Q: What is the target, and where is the site?

A: It is the S-adenosylmethionine decarboxylase proenzyme from Thermoprotei. The site spans two helical stretches, a short loop and a strand.

Q: The target sequence is: MMGVVSLPRVIGKQVYGSLYECDTTVLGEQKVLEQIVRKAAEEGNMTLLDVKAWKIGDGVSIVAIVLESHITIHTWPEYNFATVDVYSCGSHTDPRKAFLYIVKELKARRYTMNEADRSSEF

The starting antibody Fv is: VH: EVQLVQSGAEVKKPGASVKVSCKASGYDFTSYDIHWVRQAPGQGLEWIGGIFLLTGATIYRRKFQGRVTMTADTSTSTVYMELSSLRSEDTAVYYCARDDIFIIDYWGQGTLVTVSS VL: DVQVTQSPSSLSASVGDRVTITCRSSQSLKELQVRDFFSWYLHKPGKAPQLLIYEVSKRASGVPDRFSGSGSGTDFTLTISSLQPEDFATYYCMQLYDYIPTFGQGTKVEIK

Predicted complex (target, then binder):
């Protein structure tokens, strides 16, 4: 009987969503949001490489590069609204926990959380 | 190892105030929130309020609004709960407990507060 | 305001018995497109409460598999499949909604 041939696999775990009725005082604060992203990476068991953040009007856009891929937050204080994306290619990571940490710290009273398996075999 | 160590038992008279401390160790203090919960003799667990440690924001149960203040000292990793205008029915064991992203996972050992004339 | 009603308030059982404790919440978590934040705690006199089950059905670290949780919507159940001597305690459910934890009234499990 021939042995089992395994194929290479690239893991892709994505958790993303929209956050509603957030704490407005946090949504415009670039430095606070940077702290939140750094802690979210830690909670997701991810290795943070770099964070870039820009204040755009009253809102903030943050992209964190983690060894395992990325975390993004974009805020609209005028609507008490934010979008969050956590994407990881590391089997050891917990992107759901990272996402939920951000929900907690922005104090979203309502939110969506969607999961996608973007893993591929070759 | 995660630990929450609370201050010792207190005996108070009606009308006084009490301030209970909760010292956290074994984790990144500002990454988690702290709740305070009490248990009066013969009763169940009753939530008092909580403090978000990244921002210092607080939420109090309506019953305690105006009598309770929760604060934190990040330099010592310590949370405080002060309850004023004490009554005999405030006699209880007071617990601090850690909120790990919607999971209350570790509790302090409890602090007995006795309010009697 | 979320209200959580726990039953029974007490029960007597023997080692080896199957025990079921229920909680009913006034607030359904199904309306949130998220995991249910419902937990169960064990509490013995003179000790701090101990987390048993979180997110409805997940066992906390070190919790034996005889403890299981289930439920959805407004109805939640803790089951102990075969009581052991160390399981005689008071059990509390807790629902965390809108950042506020609400505990059930407790169920005292006593030796028969």
């Amino acid at each position: 009987m021939m042995g089992v041939v395994s194929l290479p696999r690239v893991i892709g775990k994505q958790v993303y969503g929209s956050l509603y009725e957030c704490d407005t005082t946090v949504l415009g604060e670039q430095k606070v949001l940077e702290q939140i992203v750094r802690k979210a990476a830690e909670e997701g068991n991810m290795t943070l490489l770099d964070v870039k953040a820009w204040k755009i009007g009253d809102g903030v856009s943050i992209v964190a590069i983690v060894l395992e891929s990325h975390i993004t937050i974009h805020t609209w204080p005028e609507y008490n609204f934010a979008t969050v994306d956590v994407y990881s290619c590391g089997s050891h990571t917990d992107p759901r926990k990272a996402f939920l940490y951000i929900v907690k710290e922005l104090k979203a009273r309502r939110y969506t959380m969607n999961e996608a398996d973007r893993s591929s075999e070759f | 190892e995660v630990q929450l160590v609370q201050s010792g038992a207190e005996v108070k008279k009606p009308g006084a105030s009490v301030k209970v401390s909760c010292k956290a160790s074994g984790y990144d203090f500002t990454s988690y929130d702290i709740h305070w919960v009490r248990q009066a003799p013969g009763q169940g667990l009753e939530w008092i309020g909580g403090i978000f440690l990244l921002t210092g924001a607080t939420i109090y149960r309506r019953k305690f609004q105006g009598r309770v203040t929760m604060t934190a000292d990040t330099s010592t990793s310590t949370v405080y709960m002060e309850l004023s205008s004490l009554r005999s029915e405030d006699t209880a064991v007071y617990y601090c407990a850690r909120d790990d992203i919607f999971i209350i996972d570790y509790w302090g050992q409890g602090t007995l507060v006795t309010v009697s004339s | 305001d979320v209200q959580v009603t726990q039953s029974p308030s007490s029960l007597s059982a023997s080692v080896g018995d199957r025990v079921t404790i229920t909680c009913r919440s006034s607030q359904s978590l199904k309306e949130l497109q998220v995991r249910d934040f419902f937990s169960w705690y064990l509490h013995k006199p003179g000790k701090a409460p101990q987390l048993l089950i979180y997110e409805v059905s997940k066992r906390a670290s070190g919790v034996p598999d005889r403890f299981s949780g289930s439920g959805s919507g407004t109805d939640f159940t803790l089951t102990i499949s075969s009581l052991q001597p160390e399981d005689f305690a008071t059990y509390y459910c807790m629902q965390l909604y809108d950042y506020i934890p609400t505990f059930g009234q407790g169920t005292k499990v006593e030796i028969k």

How should I read the comparisons?

A: All structures and binding effects here are computed, with nothing measured. Each step is compared with the template, the best design so far. Binder residues carry HC or LC for heavy or light chain, numbered sequentially along each. Residues without a prefix are the target's.

Q: What does HC I101→Y do, in CDR-H3?

A: It is expected to hurt badly. HC I101 rests against the target's E43, K97, L100 and Y101, whereas the tyrosine variant cannot be placed reliably. The ring may be too large for this spot between helices.

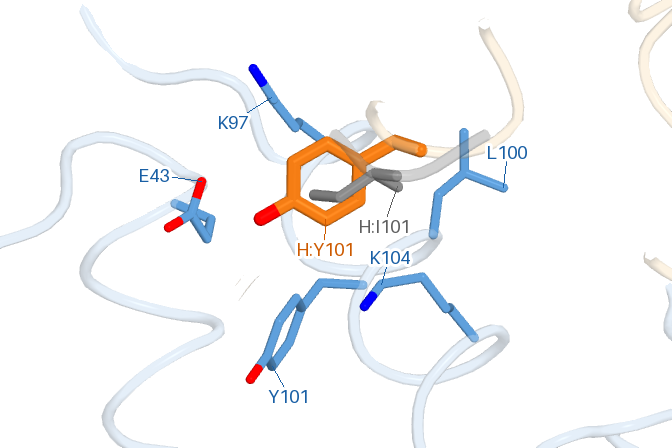
HC I101→Y near target E43, K97, L100, Y101 and K104, with the old side chain gray, the new one orange and target residues blue. Dashes in these pictures mark polar contacts in a single prediction; the text goes by what most predictions agree on, which may be fewer bonds.

Q: And HC I101→W?

A: This variant is expected to be a far weaker binder. Again, no dependable binding arrangement emerges to replace the isoleucine's packing. Tryptophan is larger still, which fits the idea of limited room.

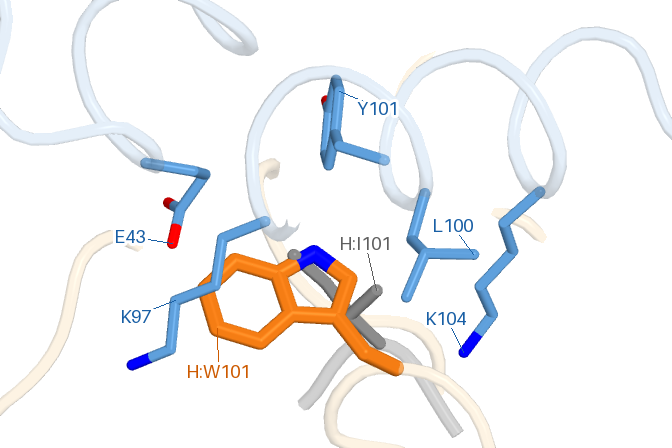
HC I101→W with target E43, K97, L100, Y101 and K104.

Q: Next door, what about HC F102→I?

A: The swap is expected to hurt greatly. Phenylalanine lies against L100 and K104, but with isoleucine the modelled complex becomes uncertain. Being hydrophobic is apparently not enough here.

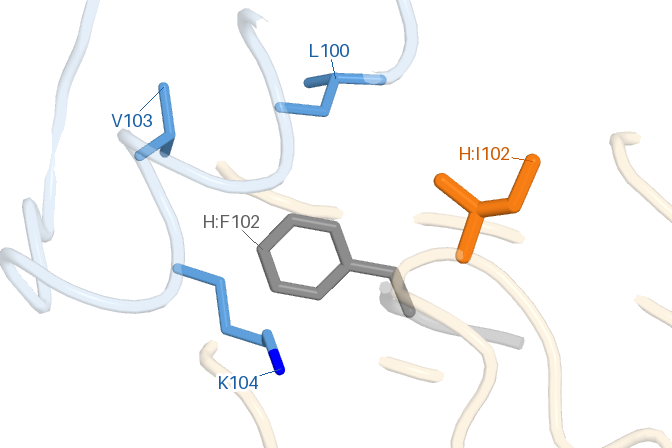
HC F102→I beside target L100, V103 and K104.

Q: How does HC F102→V fare?

A: It is expected to be a much weaker binder too, with no trustworthy structure to inspect. A short, branched side chain probably cannot cover L100 and K104 as a flat ring does.

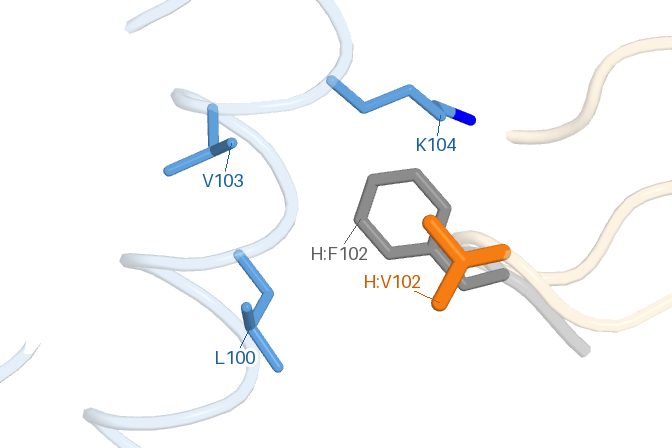
HC F102→V beside target L100, V103 and K104.

Q: And HC F102→Y?

A: Predicted binding is about the same, so the starting design remains the template. Tyrosine keeps the K104 contact and loses L100, while HC L54 picks up Q35. Together, these swaps suggest that the position needs an aromatic ring.

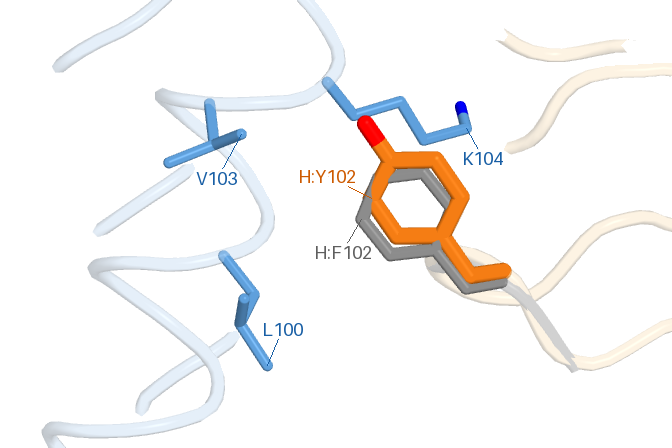
HC F102→Y beside target L100, V103 and K104.

Q: What happens with HC I101→V?

A: It is expected to help, and this variant becomes the template. Valine still nestles against K97, L100 and Y101, giving up only E43. With the aromatic swaps in mind, a plausible reading is that a compact hydrophobic group fits best, without crowding the charged glutamate.

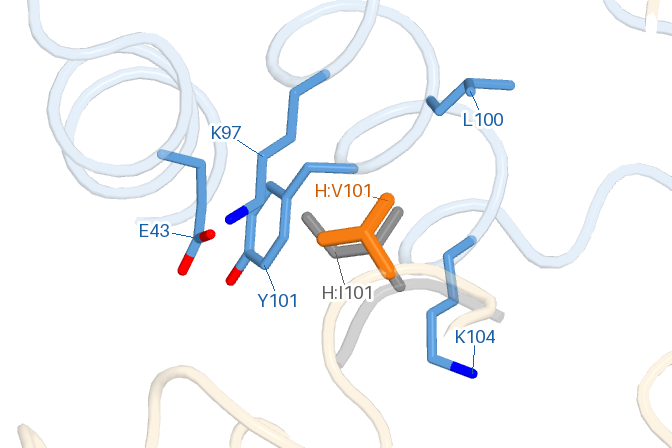
HC I101→V among target E43, K97, L100, Y101 and K104.

Q: In CDR-L1, what does LC V34→M do?

A: It is expected to make little difference and is not kept. In the current template the valine has no consistent target contact. Methionine reaches Y111, but the cost of ordering a flexible side chain may offset that gain.

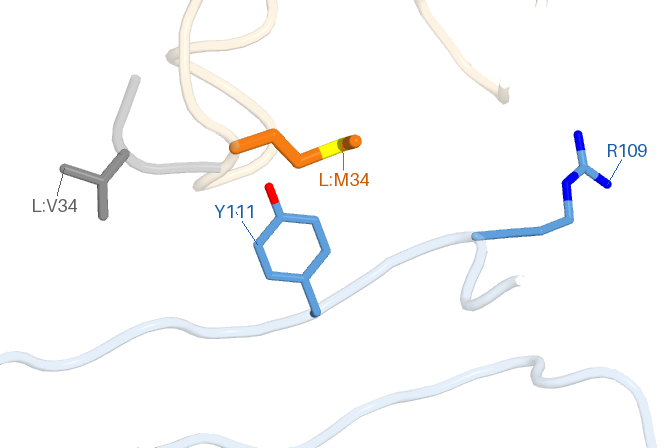
LC V34→M near target R109 and Y111, with the old binder overlaid on the new pose.

Q: What about HC S31→A, in CDR-H1?

A: Binding is expected to stay level, and the template keeps serine. Its hydrogen bond to K39 disappears, leaving alanine just grazing K39, E43 and Y101. That bond may be dispensable because HC D28 and HC T30 can also engage the lysine.

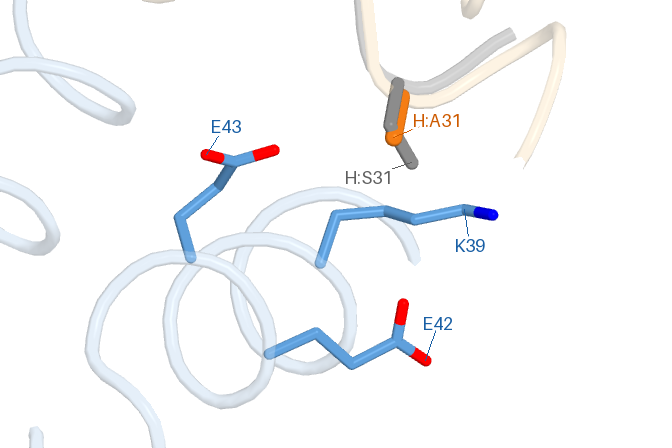
HC S31→A with target K39, E42 and E43.

Q: How does LC L32→N turn out, in CDR-L1?

A: This step is expected to be neutral, so the template stands. Leucine only brushes R109, R110 and Y111, and asparagine makes no lasting contact. LC Y99 also loses its hydrogen bonds to the V103 and A108 backbone and its packing against A108. The contacts do not explain why those losses go unpenalized.

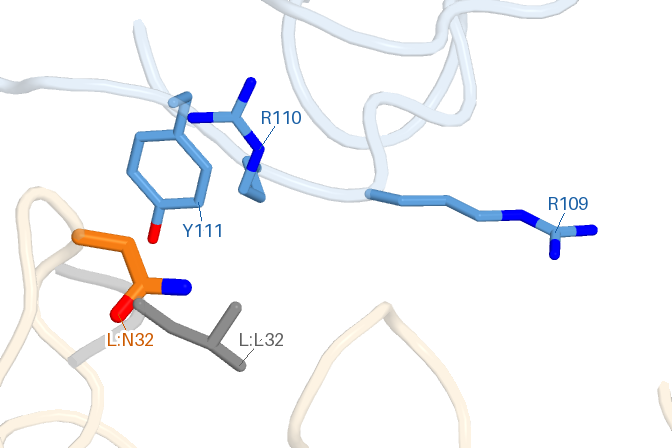
LC L32→N alongside target R109, R110 and Y111.

Q: And LC R35→V, in the same loop?

A: The result is expected to be a stronger binder and becomes the template. Arginine presses against R96, putting two positive charges together, while valine sits lightly by R96, Y111 and M113. LC L32 also gains a backbone-to-backbone hydrogen bond with Y111. Removing the repulsion may let the loop settle against the strand.

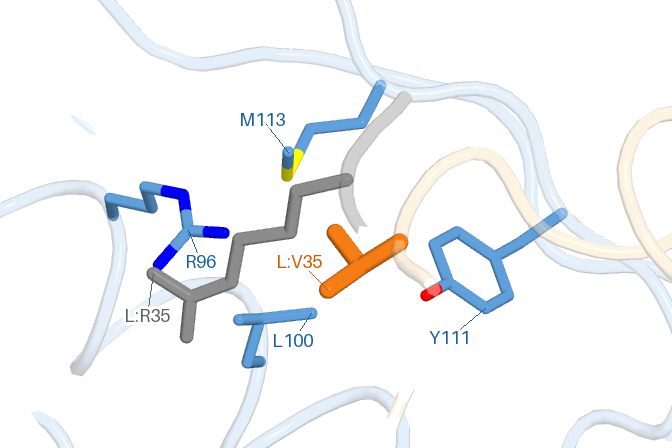
LC R35→V with target R96, L100, Y111 and M113.

Q: What does LC E55→R do, in CDR-L2?

A: It is expected to hurt, so glutamate stays. A salt bridge with R96 gives way to neighboring positive charges, the likely cause. The backbone bond between LC L32 and Y111 also goes, and although LC K58 no longer sits close to R96, that relief apparently does not compensate.

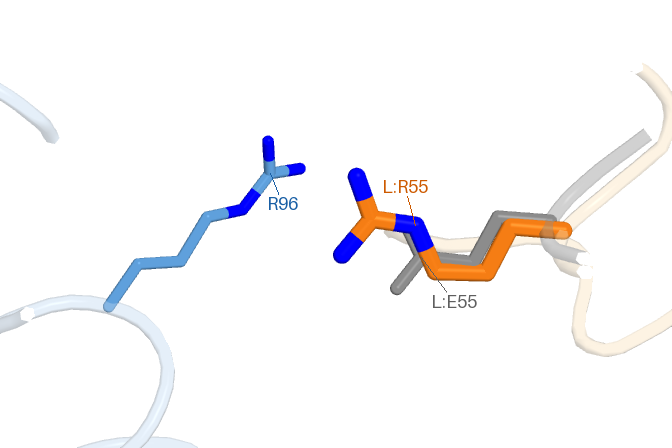
LC E55→R next to target R96.

Q: Back in CDR-L1, what about LC V34→P?

A: Proline is expected to help and joins the template. In this background, valine and proline both contact Y111 and M113, but the swap brings LC V35 into firmer contact with M113. Proline restricts the backbone, so it may hold the loop in a shape that suits the strand.

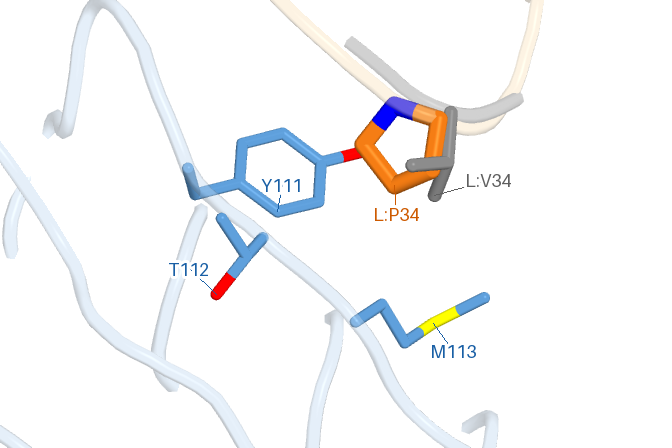
LC V34→P by target Y111, T112 and M113.

Q: And LC P34→Y?

A: That variant is expected to be a weaker binder, so proline stays. Tyrosine lies against R109, R110 and Y111 and hydrogen bonds to the backbone of both arginines, but leaves M113. Meanwhile, LC L32 loses its R110 packing and its Y111 backbone bond, and HC F102 loses V103. The new contacts seem to come at the expense of the surrounding fit.

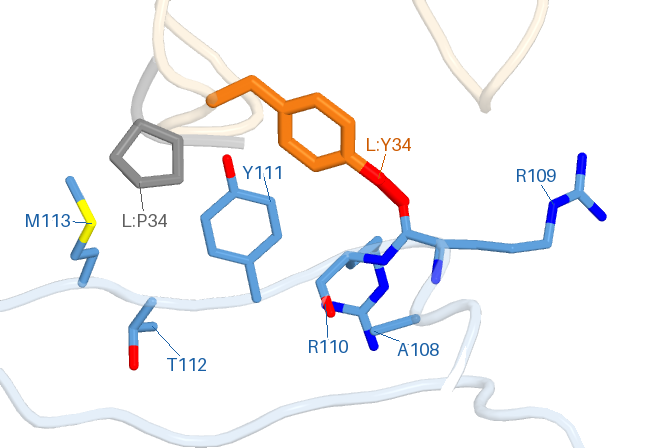
LC P34→Y with target residues A108 through M113.

Q: What does LC L32→N do on this template?

A: No appreciable change in binding is expected, and leucine is retained. Both residues touch R110 and make the backbone bond with Y111, which needs no particular side-chain group. LC D98 stops packing against R109, at no evident cost.

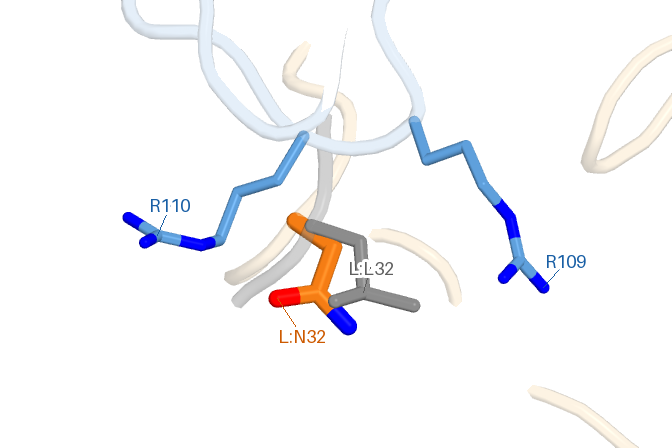
LC L32→N near target R109 and R110.

Q: Which design ranks highest overall?

A: The one carrying HC I101→V, LC R35→V and LC V34→P, which is expected to be a far stronger binder than the start and has a confidently modelled interface. Its sequence is: VH: EVQLVQSGAEVKKPGASVKVSCKASGYDFTSYDIHWVRQAPGQGLEWIGGIFLLTGATIYRRKFQGRVTMTADTSTSTVYMELSSLRSEDTAVYYCARDDVFIIDYWGQGTLVTVSS VL: DVQVTQSPSSLSASVGDRVTITCRSSQSLKELQPVDFFSWYLHKPGKAPQLLIYEVSKRASGVPDRFSGSGSGTDFTLTISSLQPEDFATYYCMQLYDYIPTFGQGTKVEIK

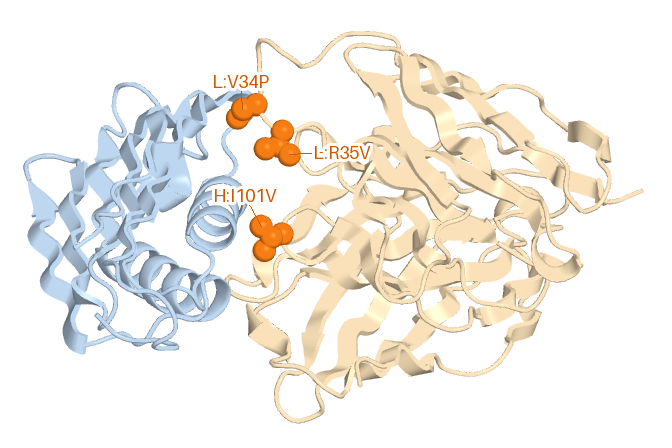
The whole final complex, with the target pale blue, the binder pale orange and side chains that differ from the start as orange spheres.

Q: So what does this target want from a binder?

A: On the helices, the predictions favor a small hydrophobic residue at HC 101, against K97, L100 and Y101, and an aromatic ring at HC 102, over K104. Along the strand, they favor proline at LC 34 and a small, uncharged residue at LC 35, covering Y111 and M113, with the LC 32 backbone bonded to Y111.

The site is rich in positive charge, and the predictions favor an acid at LC 55 opposite R96. Other modelled salt bridges, which no step probes, join HC D28 to K39, HC D100 to K97, HC D33 and HC D99 to K104, and LC D98 to R109. HC 31 and LC 32 tolerate the swaps tried.

The predictions argue against large aromatics at HC 101, branched aliphatic residues at HC 102, tyrosine in place of proline at LC 34, and positive charge facing R96.